Binder mutations against a bacterial lipoprotein

The target, a bacterial lipoprotein, poses a mixed chemical problem. Acidic and basic side chains lie close together, so a charge that complements one can repel its neighbour, while glycine- and proline-rich loops offer mostly backbone and small nonpolar surfaces. The binder is an antibody Fv, numbered sequentially along each chain. Nothing here is measured: structures and binding effects alike are computational predictions.

Target sequence: MRSLPWFLLVAACGPADADGVATADVVGVRVTGDAGAYTFAVSVRSDETGCDRYADWWEVLSADGSLVYRRVLDHSHPGEQPFERDGGPVQIAADERVLVRAHLSPDGYGGEGMEGTVADGFVSIEPAPGFALDLATEPPLPAGCLF

Starting design, the first running best: VH: QVQLVQSGAEVKKPGSSVKVSCKASGGTFGKSATGWVRQAPGQGLEWVGSVNPKKGRTNYARKFQGRVTITADKSSNIAYMELTSLRFEDTAVYYCARAGDYYSDSSSGPDPAEMLVWGQGTTVTVSS VL: QSALTQPPSASGSPGQSVTISCTGTYNDVSFADSVSWYQQHAGKVPKLMIFEGRKLASGVPDRFSGSKSGNTASLTVSGLQAEDEADYYCSSVDDDGTTTVFGGGTKLTVL

Backbone model:
């Protein structure tokens, strides 16, 4: 039995991979209702540890980076991954292109989102770095983490 | 395992203030919000407010805005609720409540809300 | 004043099912996911039964269940037993979604 080369072990155990790449990812979008009043059921997978690091919202953005809808999350979900939470009404047309993404407290945006239209469905996307980062200060904002 | 022990009963005059303490023991502290709930004699539960330990944020019921201050001292594991300008209607049992702690080394641990813990209650009587 | 409406009383015979409603005014589908249910026997501290609308708290029998429809959450107690006689409170967010409120409570009588 021979061990792996040391340079492969070093690359696999980089310190940035342990805590520096914490994300909240949108891994599913399911939509019900009618245009102008959709209910979005959004599944999130996140590197949560409790109130110190948790997904504190998911949101729907228009193509120009404007906030359409935000589902603020009241607590962490370390024992429920992935988790799904409904939000609505989301006031968009069936053919309106939107991005659905999640935010991680305190790490911010940086995870996978899903992009598409209600009519055509949603596909996974890595949002461009820096896209609409200023939304992190736009209401509604979490009042805090209950647990 | 976690216990919340509250300070003893108080008799107060109208217009005065009361400060109720809630000490947590027997577990890991500082991660969960502490909430305060009161119950007047023969009445239902009424939420007073809470303090979130992460950012020290407070959230108060509208009827108590300006009269209540809720604080927490992480070093002593004591939360406080102070209510000022007391009225006869503030006569109640005051409870503190807190969710249990996470298994911080496991994402599959029990949900903290499954282990909600209440203090024994503190009777505050406002009487002239 | 409470933003959550509960019936003041409910009753049933042993073995029956009873449903207690909790209706809010917050116009977002997240309302029901924020609902918790508490049981309080006379002279005792409250006990959490259901959280996040449907999840059973630790040690609560599965004859207790939660459900939702629109701005209404419901607690159903099936297979009623004498020890289920208690006051039941819901809690959730107020009308603008910013603070926690309790419903007025429902006195459940087991006949």
């Amino acid at each position: 039995m021979r061990s792996l080369p040391w340079f492969l072990l070093v690359a696999a155990c980089g310190p940035a991979d342990a805590d520096g790449v914490a994300t909240a990812d949108v891994v599913g979008v399911r939509v019900t209702g009618d245009a102008g009043a959709y209910t979005f059921a959004v599944s999130v997978r996140s590197d949560e540890t409790g109130c110190d690091r948790y997904a504190d919202w998911w949101e729907v953005l228009s193509a120009d980076g404007s906030l359409v809808y935000r589902r603020v999350l009241d607590h962490s979900h370390p024992g429920e991954q992935p988790f799904e939470r409904d939000g609505g009404p989301v006031q968009i047309a069936a053919d309106e292109r939107v991005l659905v993404r999640a935010h991680l407290s305190p790490d911010g945006y940086g995870g996978e989102g899903m992009e598409g239209t209600v009519a055509d469905g949603f596909v996974s996307i890595e949002p461009a770095p820096g896209f609409a980062l200023d939304l992190a200060t736009e209401p509604p904002l979490p009042a805090g983490c209950l647990f | 395992q976690v216990q919340l022990v509250q300070s003893g009963a108080e008799v107060k005059k109208p217009g005065s203030s009361v400060k109720v303490s809630c000490k947590a023991s027997g577990g890991t502290f500082g991660k969960s919000a502490t909430g305060w709930v009161r119950q007047a004699p023969g009445q239902g539960l009424e939420w007073v407010g809470s303090v979130n330990p992460k950012k020290g944020r407070t959230n108060y019921a509208r009827k108590f805005q300006g009269r209540v201050t809720i604080t927490a001292d992480k070093s002593s594991n004591i939360a406080y609720m102070e209510l000022t300008s007391l009225r006869f209607e503030d006569t109640a049992v005051y409870y503190c409540a807190r969710a249990g702690d996470y298994y911080s080394d496991s994402s599959s641990g029990p949900d903290p809300a499954e282990m909600l813990v209440w203090g024994q209650g503190t009777t505050v009587t406002v009487s002239s | 004043q409470s933003a959550l409406t509960q019936p003041p009383s409910a009753s049933g015979s042993p073995g029956q099912s009873v449903t207690i409603s909790c209706t809010g005014t917050y116009n977002d589908v997240s309302f029901a996911d924020s609902v918790s249910w508490y049981q309080q026997h006379a002279g005792k501290v409250p006990k959490l039964m259901i959280f996040e609308g449907r999840k059973l708290a630790s040690g609560v029998p599965d004859r207790f269940s939660g459900s939702k429809s629109g701005n209404t959450a419901s607690l159903t107690v099936s297979g009623l037993q004498a020890e289920d006689e208690a006051d039941y409170y819901c809690s959730s967010v107020d009308d603008d979604g910013t603070t926690t409120v309790f419903g007025g409570g429902t006195k459940l009588t087991v006949l």

Trial 1. Heavy F29Y in CDR-H1 and heavy E114I in CDR-H3 replace residues with no steady target contact. The predicted consequence for complex formation is a large loss. The variant cannot be placed reliably on the target, so no contacts explain the result.

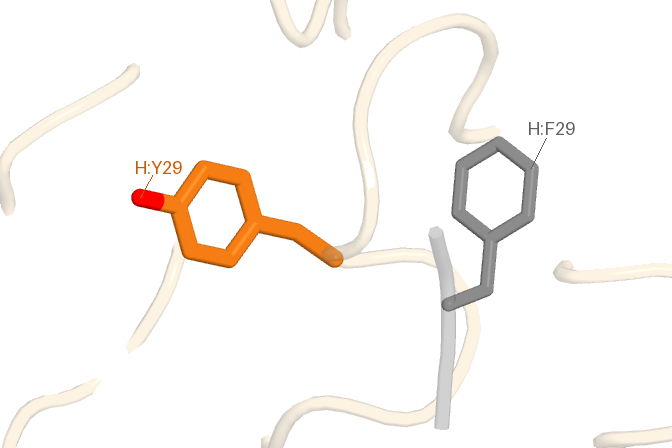
Heavy F29Y overlaid on the earlier pose, with the old side chain gray, the new one orange, and no target residue (blue in these close-ups) near enough to draw. Here and below, any dashes link polar atoms that lie close in one sampled model; only those that persist from model to model count as bonds in the text.

Trial 2. The mutations are heavy A33S and N52D with light D33E and T98S. Heavy A33 (CDR-H1) packs against target L146 and bonds to its backbone, while heavy N52 (CDR-H2) touches target G144 and hydrogen-bonds to the C145 backbone. Light D33 (CDR-L1) pairs with target R71; light T98 (CDR-L3) makes no steady contact. Predicted binding surpasses that of the running best, and all four are carried forward. Heavy S33 now bonds backbone to backbone with target C145, heavy D52 keeps only G144, and heavy R57 gains L141. Light E33 retains its salt bridge and reaches the target D86 backbone, despite that residue's like charge. The extra methylene may help, but no single mutation can be credited.

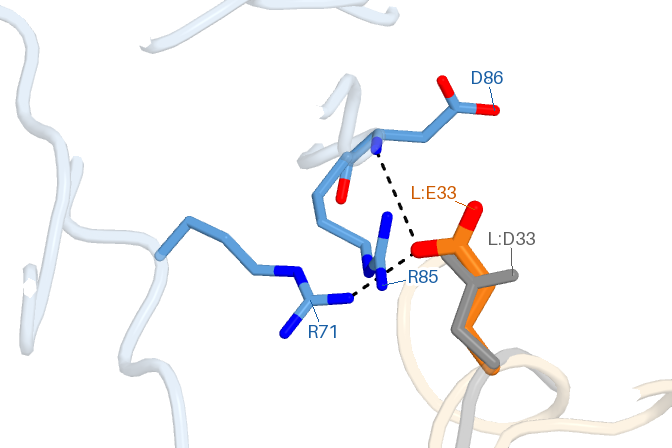
Light D33E with target R71, R85 and D86.

Trial 3. Light G53A adds a methyl group in CDR-L2, where the glycine has no steady target contact. Once it is in the sequence, affinity is expected to be much lower. The alanine makes no contact either, but the pose shifts and heavy R57 loses target L141. Perhaps this loop needs a backbone conformation that glycine adopts more easily.

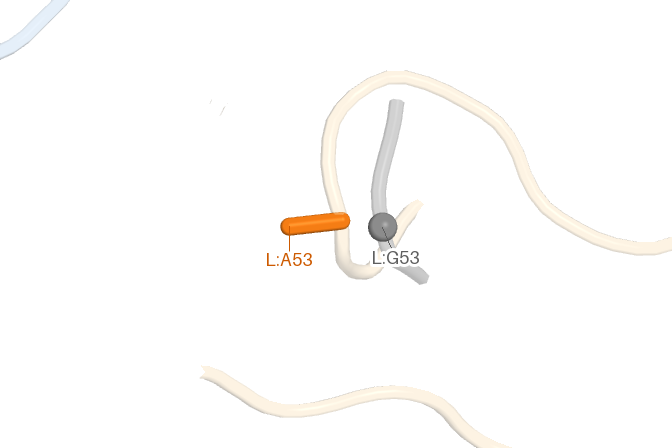
Light G53A, with no target residue near enough to draw.

Trial 4. Heavy S33N changes the residue bonded to target C145, and heavy A113R replaces a CDR-H3 alanine resting against target F147. The pair is predicted to make a far poorer binder than the running best. Heavy N33 adds contacts along target G144 to L146, but heavy R113 finds no partner, and heavy D52, R57 and Y102 lose G144, L141 and G50, respectively. The larger side chains may crowd their neighbours off the target.

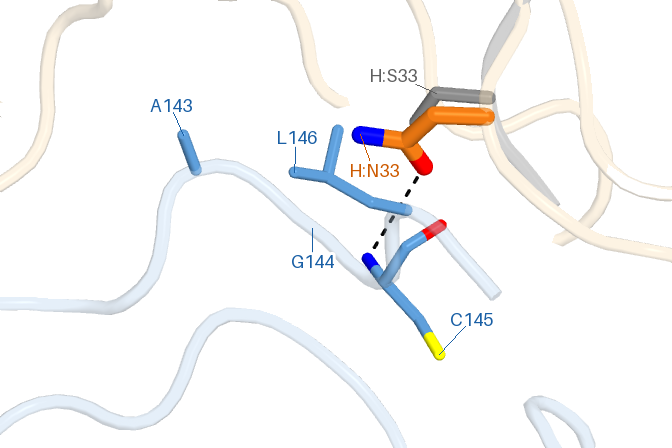
Heavy S33N with target A143, G144, C145 and L146.

Trial 5. Heavy R57K shortens a CDR-H2 residue lying against target L141 and A143, and light D28Y replaces a CDR-L1 aspartate that touches and hydrogen-bonds to target Y69. The prediction classes the pair as strongly affinity-reducing. No dependable pose emerges. Losing either arginine's flat guanidinium or the compact hydrogen-bond acceptor could be responsible.

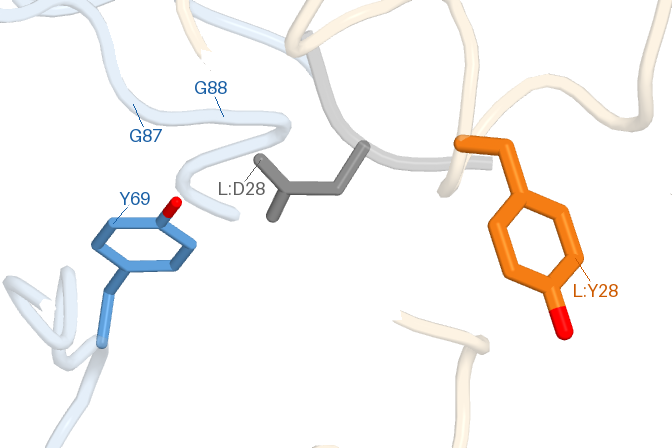
Light D28Y overlaid on the earlier pose, with target Y69, G87 and G88.

Trial 6. Heavy R57W and N59Q alter the CDR-H2 surface, where the arginine touches target L141 and A143 and the asparagine touches A143. Carrying both, the design is expected to bind more weakly than the running best. Heavy W57 keeps only target L141, and heavy Q59 keeps A143. Contacts appear elsewhere, including heavy M115 against target F147, while heavy Y102 loses P78 and heavy A113 loses F147. The bulk seems to redistribute packing without improving it.

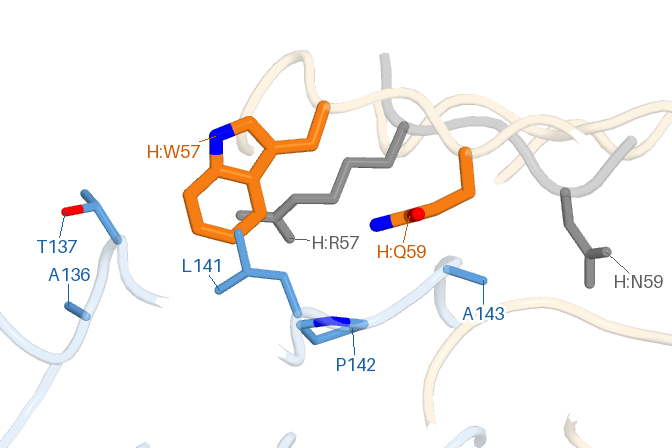
Heavy R57W and N59Q with target residues including L141, P142 and A143.

Trial 7. Heavy D52N and light E33D restore starting residues at the positions touching target G144 and target R71 and D86, respectively. The computed effect on complex formation is a large loss, with no trustworthy pose. At least one of the replaced residues apparently matters in this background, although the starting design docks without either.

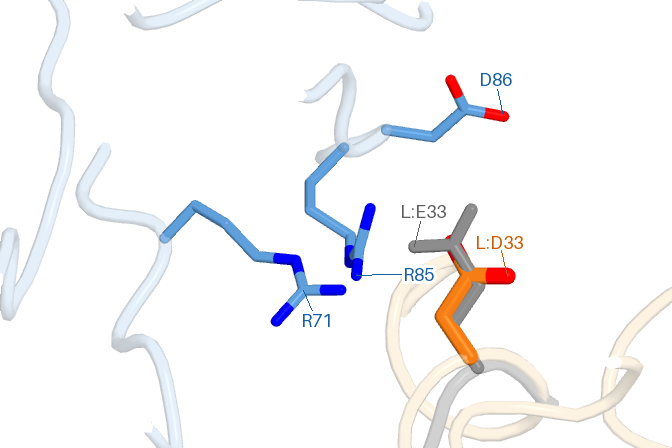
Light E33D with target R71, R85 and D86.

Trial 8. Heavy S33D puts an acid at the backbone bond to target C145, and heavy D111R reverses a CDR-H3 charge that only grazes target G79. Predicted binding trails far behind the running best. The complex is too uncertain to interpret, though a carboxylate pressed against backbone carbonyls could be costly.

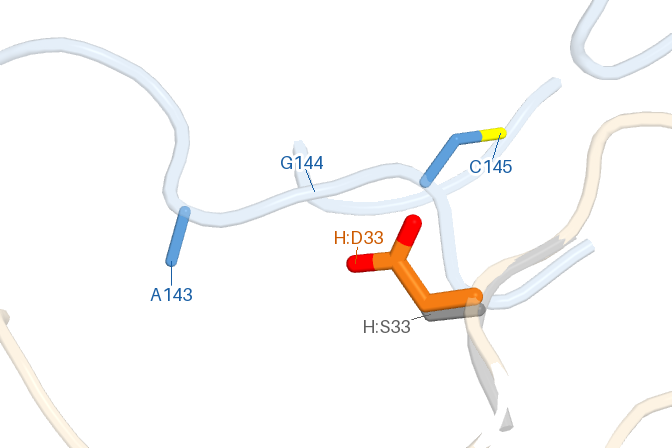
Heavy S33D overlaid on the earlier pose, with target A143, G144 and C145.

Trial 9. Light E52Y replaces a CDR-L2 glutamate that hydrogen-bonds to target H75 and pairs with R85, close to the like-charged E80. With tyrosine there, affinity is expected to be lower. It keeps target H75 and reaches F147, but the R85 salt bridge goes and the pose shifts. Light K55 also loses its bridge to target E80, and light E33 its bond to D86. Aromatic packing seems a poor exchange for this charge network.

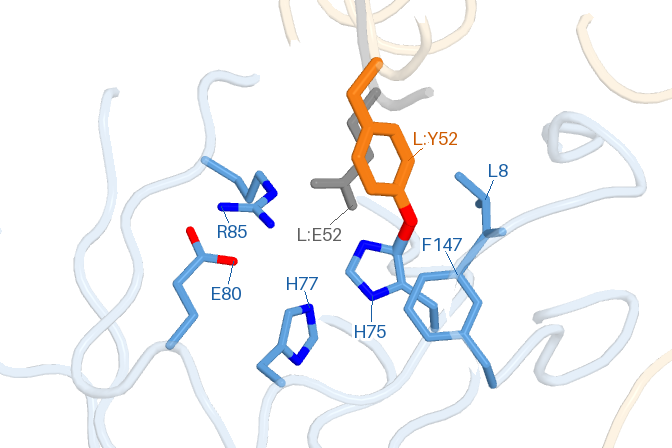
Light E52Y with target residues including H75, H77, E80, R85 and F147.

Trial 10. Heavy K54I replaces a CDR-H2 lysine hydrogen-bonded to the backbone of target D52, and heavy M115S shrinks a CDR-H3 residue without steady contact. Together they are predicted to make a better binder and become part of the running best. Heavy I54 packs against target D52, heavy S115 makes no steady contact, and heavy Y102 and A113 lose target P78 and F147. The lysine's bond appears dispensable, but the contacts do not show which mutation helps.

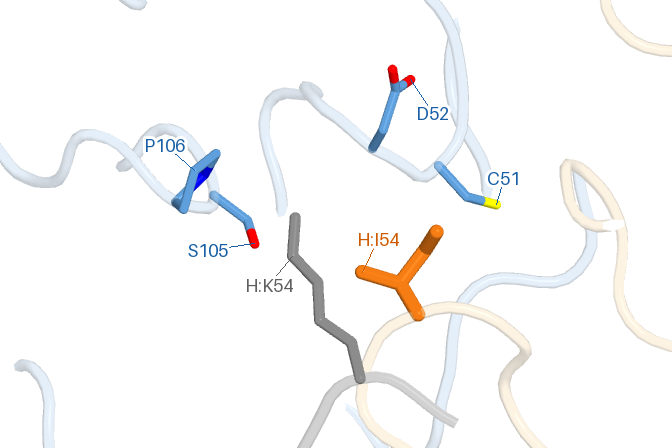
Heavy K54I with target C51, D52, S105 and P106.

Trial 11. Light V93L lengthens a CDR-L3 residue that has no steady target contact. The prediction classes it as affinity-enhancing, and it is kept. The leucine does not engage the target either, but heavy L116 now packs against target F147. The benefit is probably indirect, perhaps through better seating of CDR-H3 against the light chain.

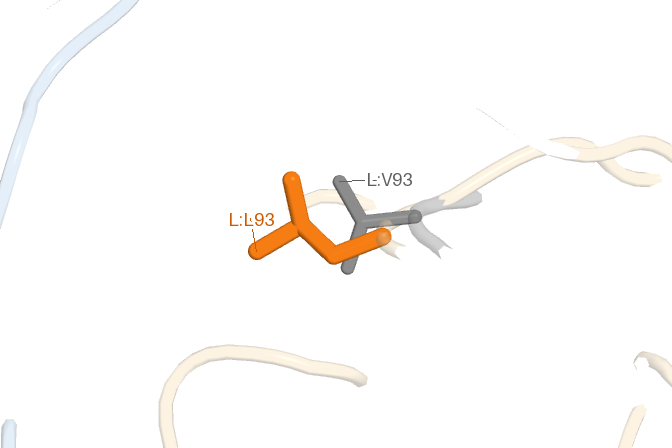
Light V93L, with no target residue near enough to draw.

Trial 12. The mutations, all heavy, are S32R, P112T, E114P and L116Q. The CDR-H1 serine brushes target C51, C145 and L146; in CDR-H3, the proline rests on target G50 and the other two on F147. This variant is modelled as a weaker binder than the running best. Heavy R32 only skims target C51 and heavy P114 keeps F147, while heavy T112 and Q116 disengage. Light K68 also loses its salt bridge to target D86. Replacing nonpolar packing residues with polar ones plausibly contributes.

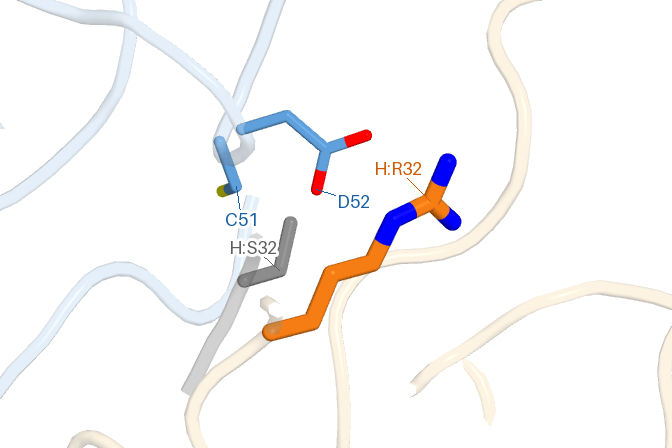
Heavy S32R with target C51 and D52, the old binder overlaid on the new pose.

Trial 13. Heavy F29Y, at a position without steady contact, accompanies heavy S32A, which removes the hydroxyl near target C51, C145 and L146. The predicted consequence for complex formation is a loss. Heavy A32 packs against target C51 and heavy Y29 stays clear of the target, which leaves the decline unexplained.

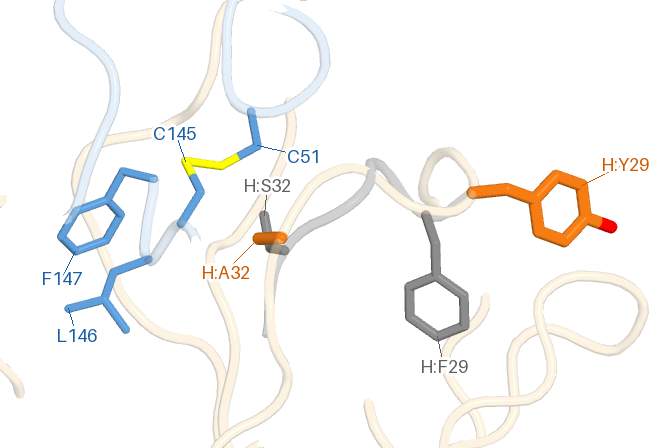
Heavy S32A and F29Y with target C51, C145, L146 and F147.

Trial 14. Heavy S32A, again beside the target's cysteines, comes with light T100R at a CDR-L3 position that makes no steady contact. Computed binding trails that of the running best. Heavy A32 touches target C51 and light R100 forms a salt bridge with target D74, but heavy L116 loses F147 and light E33 loses its packing on R85 and D86. The new ion pair may not repay those losses, or the serine itself may matter.

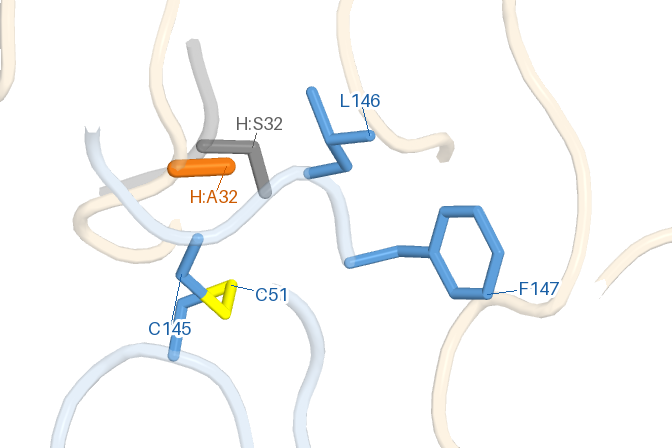
Heavy S32A with target C51, C145, L146 and F147.

Trial 15. Heavy E114I, alone this time, replaces a glutamate that now packs against target F147. With it in place, predicted affinity is lower. The isoleucine keeps that contact and minor ones appear elsewhere, but heavy L116 loses target F147 and light E33 loses its packing on R85 and D86. Although a hydrophobic side chain should suit the ring, its branching may distort CDR-H3.

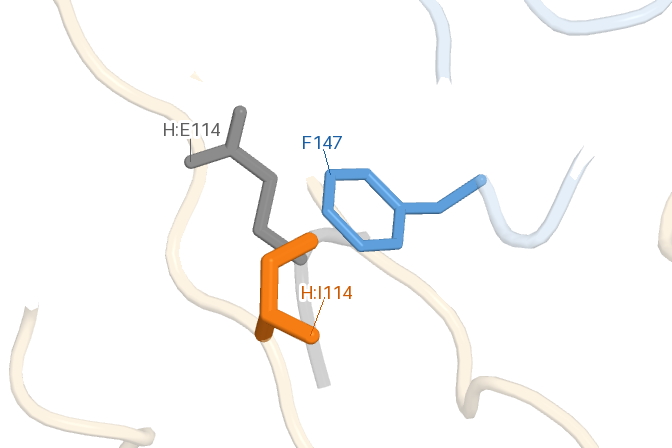
Heavy E114I with target F147.

Trial 16. Heavy D52S, P112Y and L116Y change residues touching target G144, G50 and F147, respectively. Light E52R reverses the charge that pairs with target R85 beside H75 and H77. The set is predicted to leave a far poorer binder. Light R52 pairs with target E80 but sits near the like-charged R85, and loses the histidines. Heavy S52 disengages, heavy Y112 moves to target F147, and heavy Y116 scarcely reaches it. The pose shifts, breaking heavy S33's bond to target C145. Charge reversal and added bulk may both contribute.

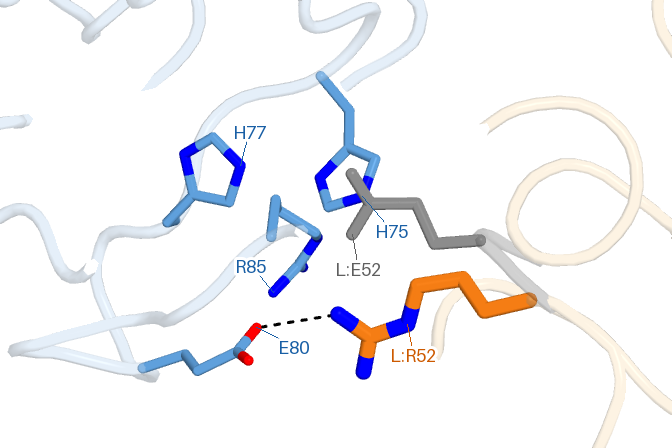
Light E52R with target H75, H77, E80 and R85.

The overall best comes from trial 11 and carries heavy A33S, N52D, K54I and M115S with light D33E, V93L and T98S. It is predicted to bind far better than the starting design, with a confidently modelled interface.

Final design: VH: QVQLVQSGAEVKKPGSSVKVSCKASGGTFGKSSTGWVRQAPGQGLEWVGSVDPIKGRTNYARKFQGRVTITADKSSNIAYMELTSLRFEDTAVYYCARAGDYYSDSSSGPDPAESLVWGQGTTVTVSS VL: QSALTQPPSASGSPGQSVTISCTGTYNDVSFAESVSWYQQHAGKVPKLMIFEGRKLASGVPDRFSGSKSGNTASLTVSGLQAEDEADYYCSSLDDDGSTTVFGGGTKLTVL

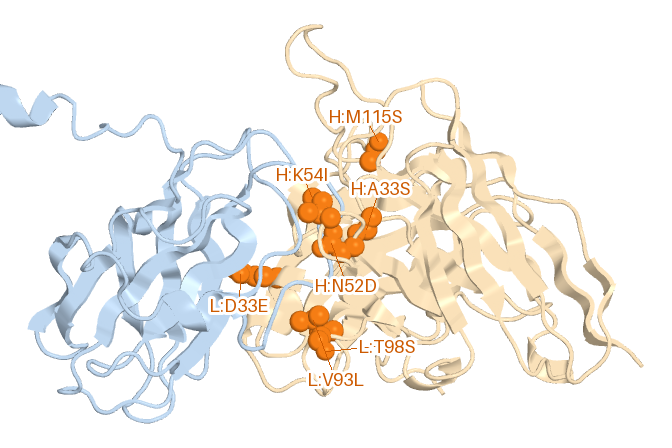
The final complex, with the target pale blue, the binder pale orange, and side chains that differ from the start as orange spheres.

The predictions favor a light chain that matches the target's alternating charges: light E33 and E52 against target R71 and R85, and light K55 and K68 against target E80 and D86. Light D28 supplies a hydrogen bond to target Y69, and light V29 lies along target D86 to G88.

Along target L141 to C145, they favor a small residue at heavy 33, aspartate at heavy 52 and arginine at heavy 57, largely recognizing backbone. Target F147 is held by the nonpolar heavy L116 and light L48 and F51, together with heavy E114, while heavy P112 covers target G50. Several of these preferences rest on grouped mutations and remain tentative.

Away from the contacts, the predictions favor leucine at light 93 and glycine at light 53. They argue against removing the acid at light 52, putting isoleucine at heavy 114, or adding bulk and new contacts at the expense of the existing fit.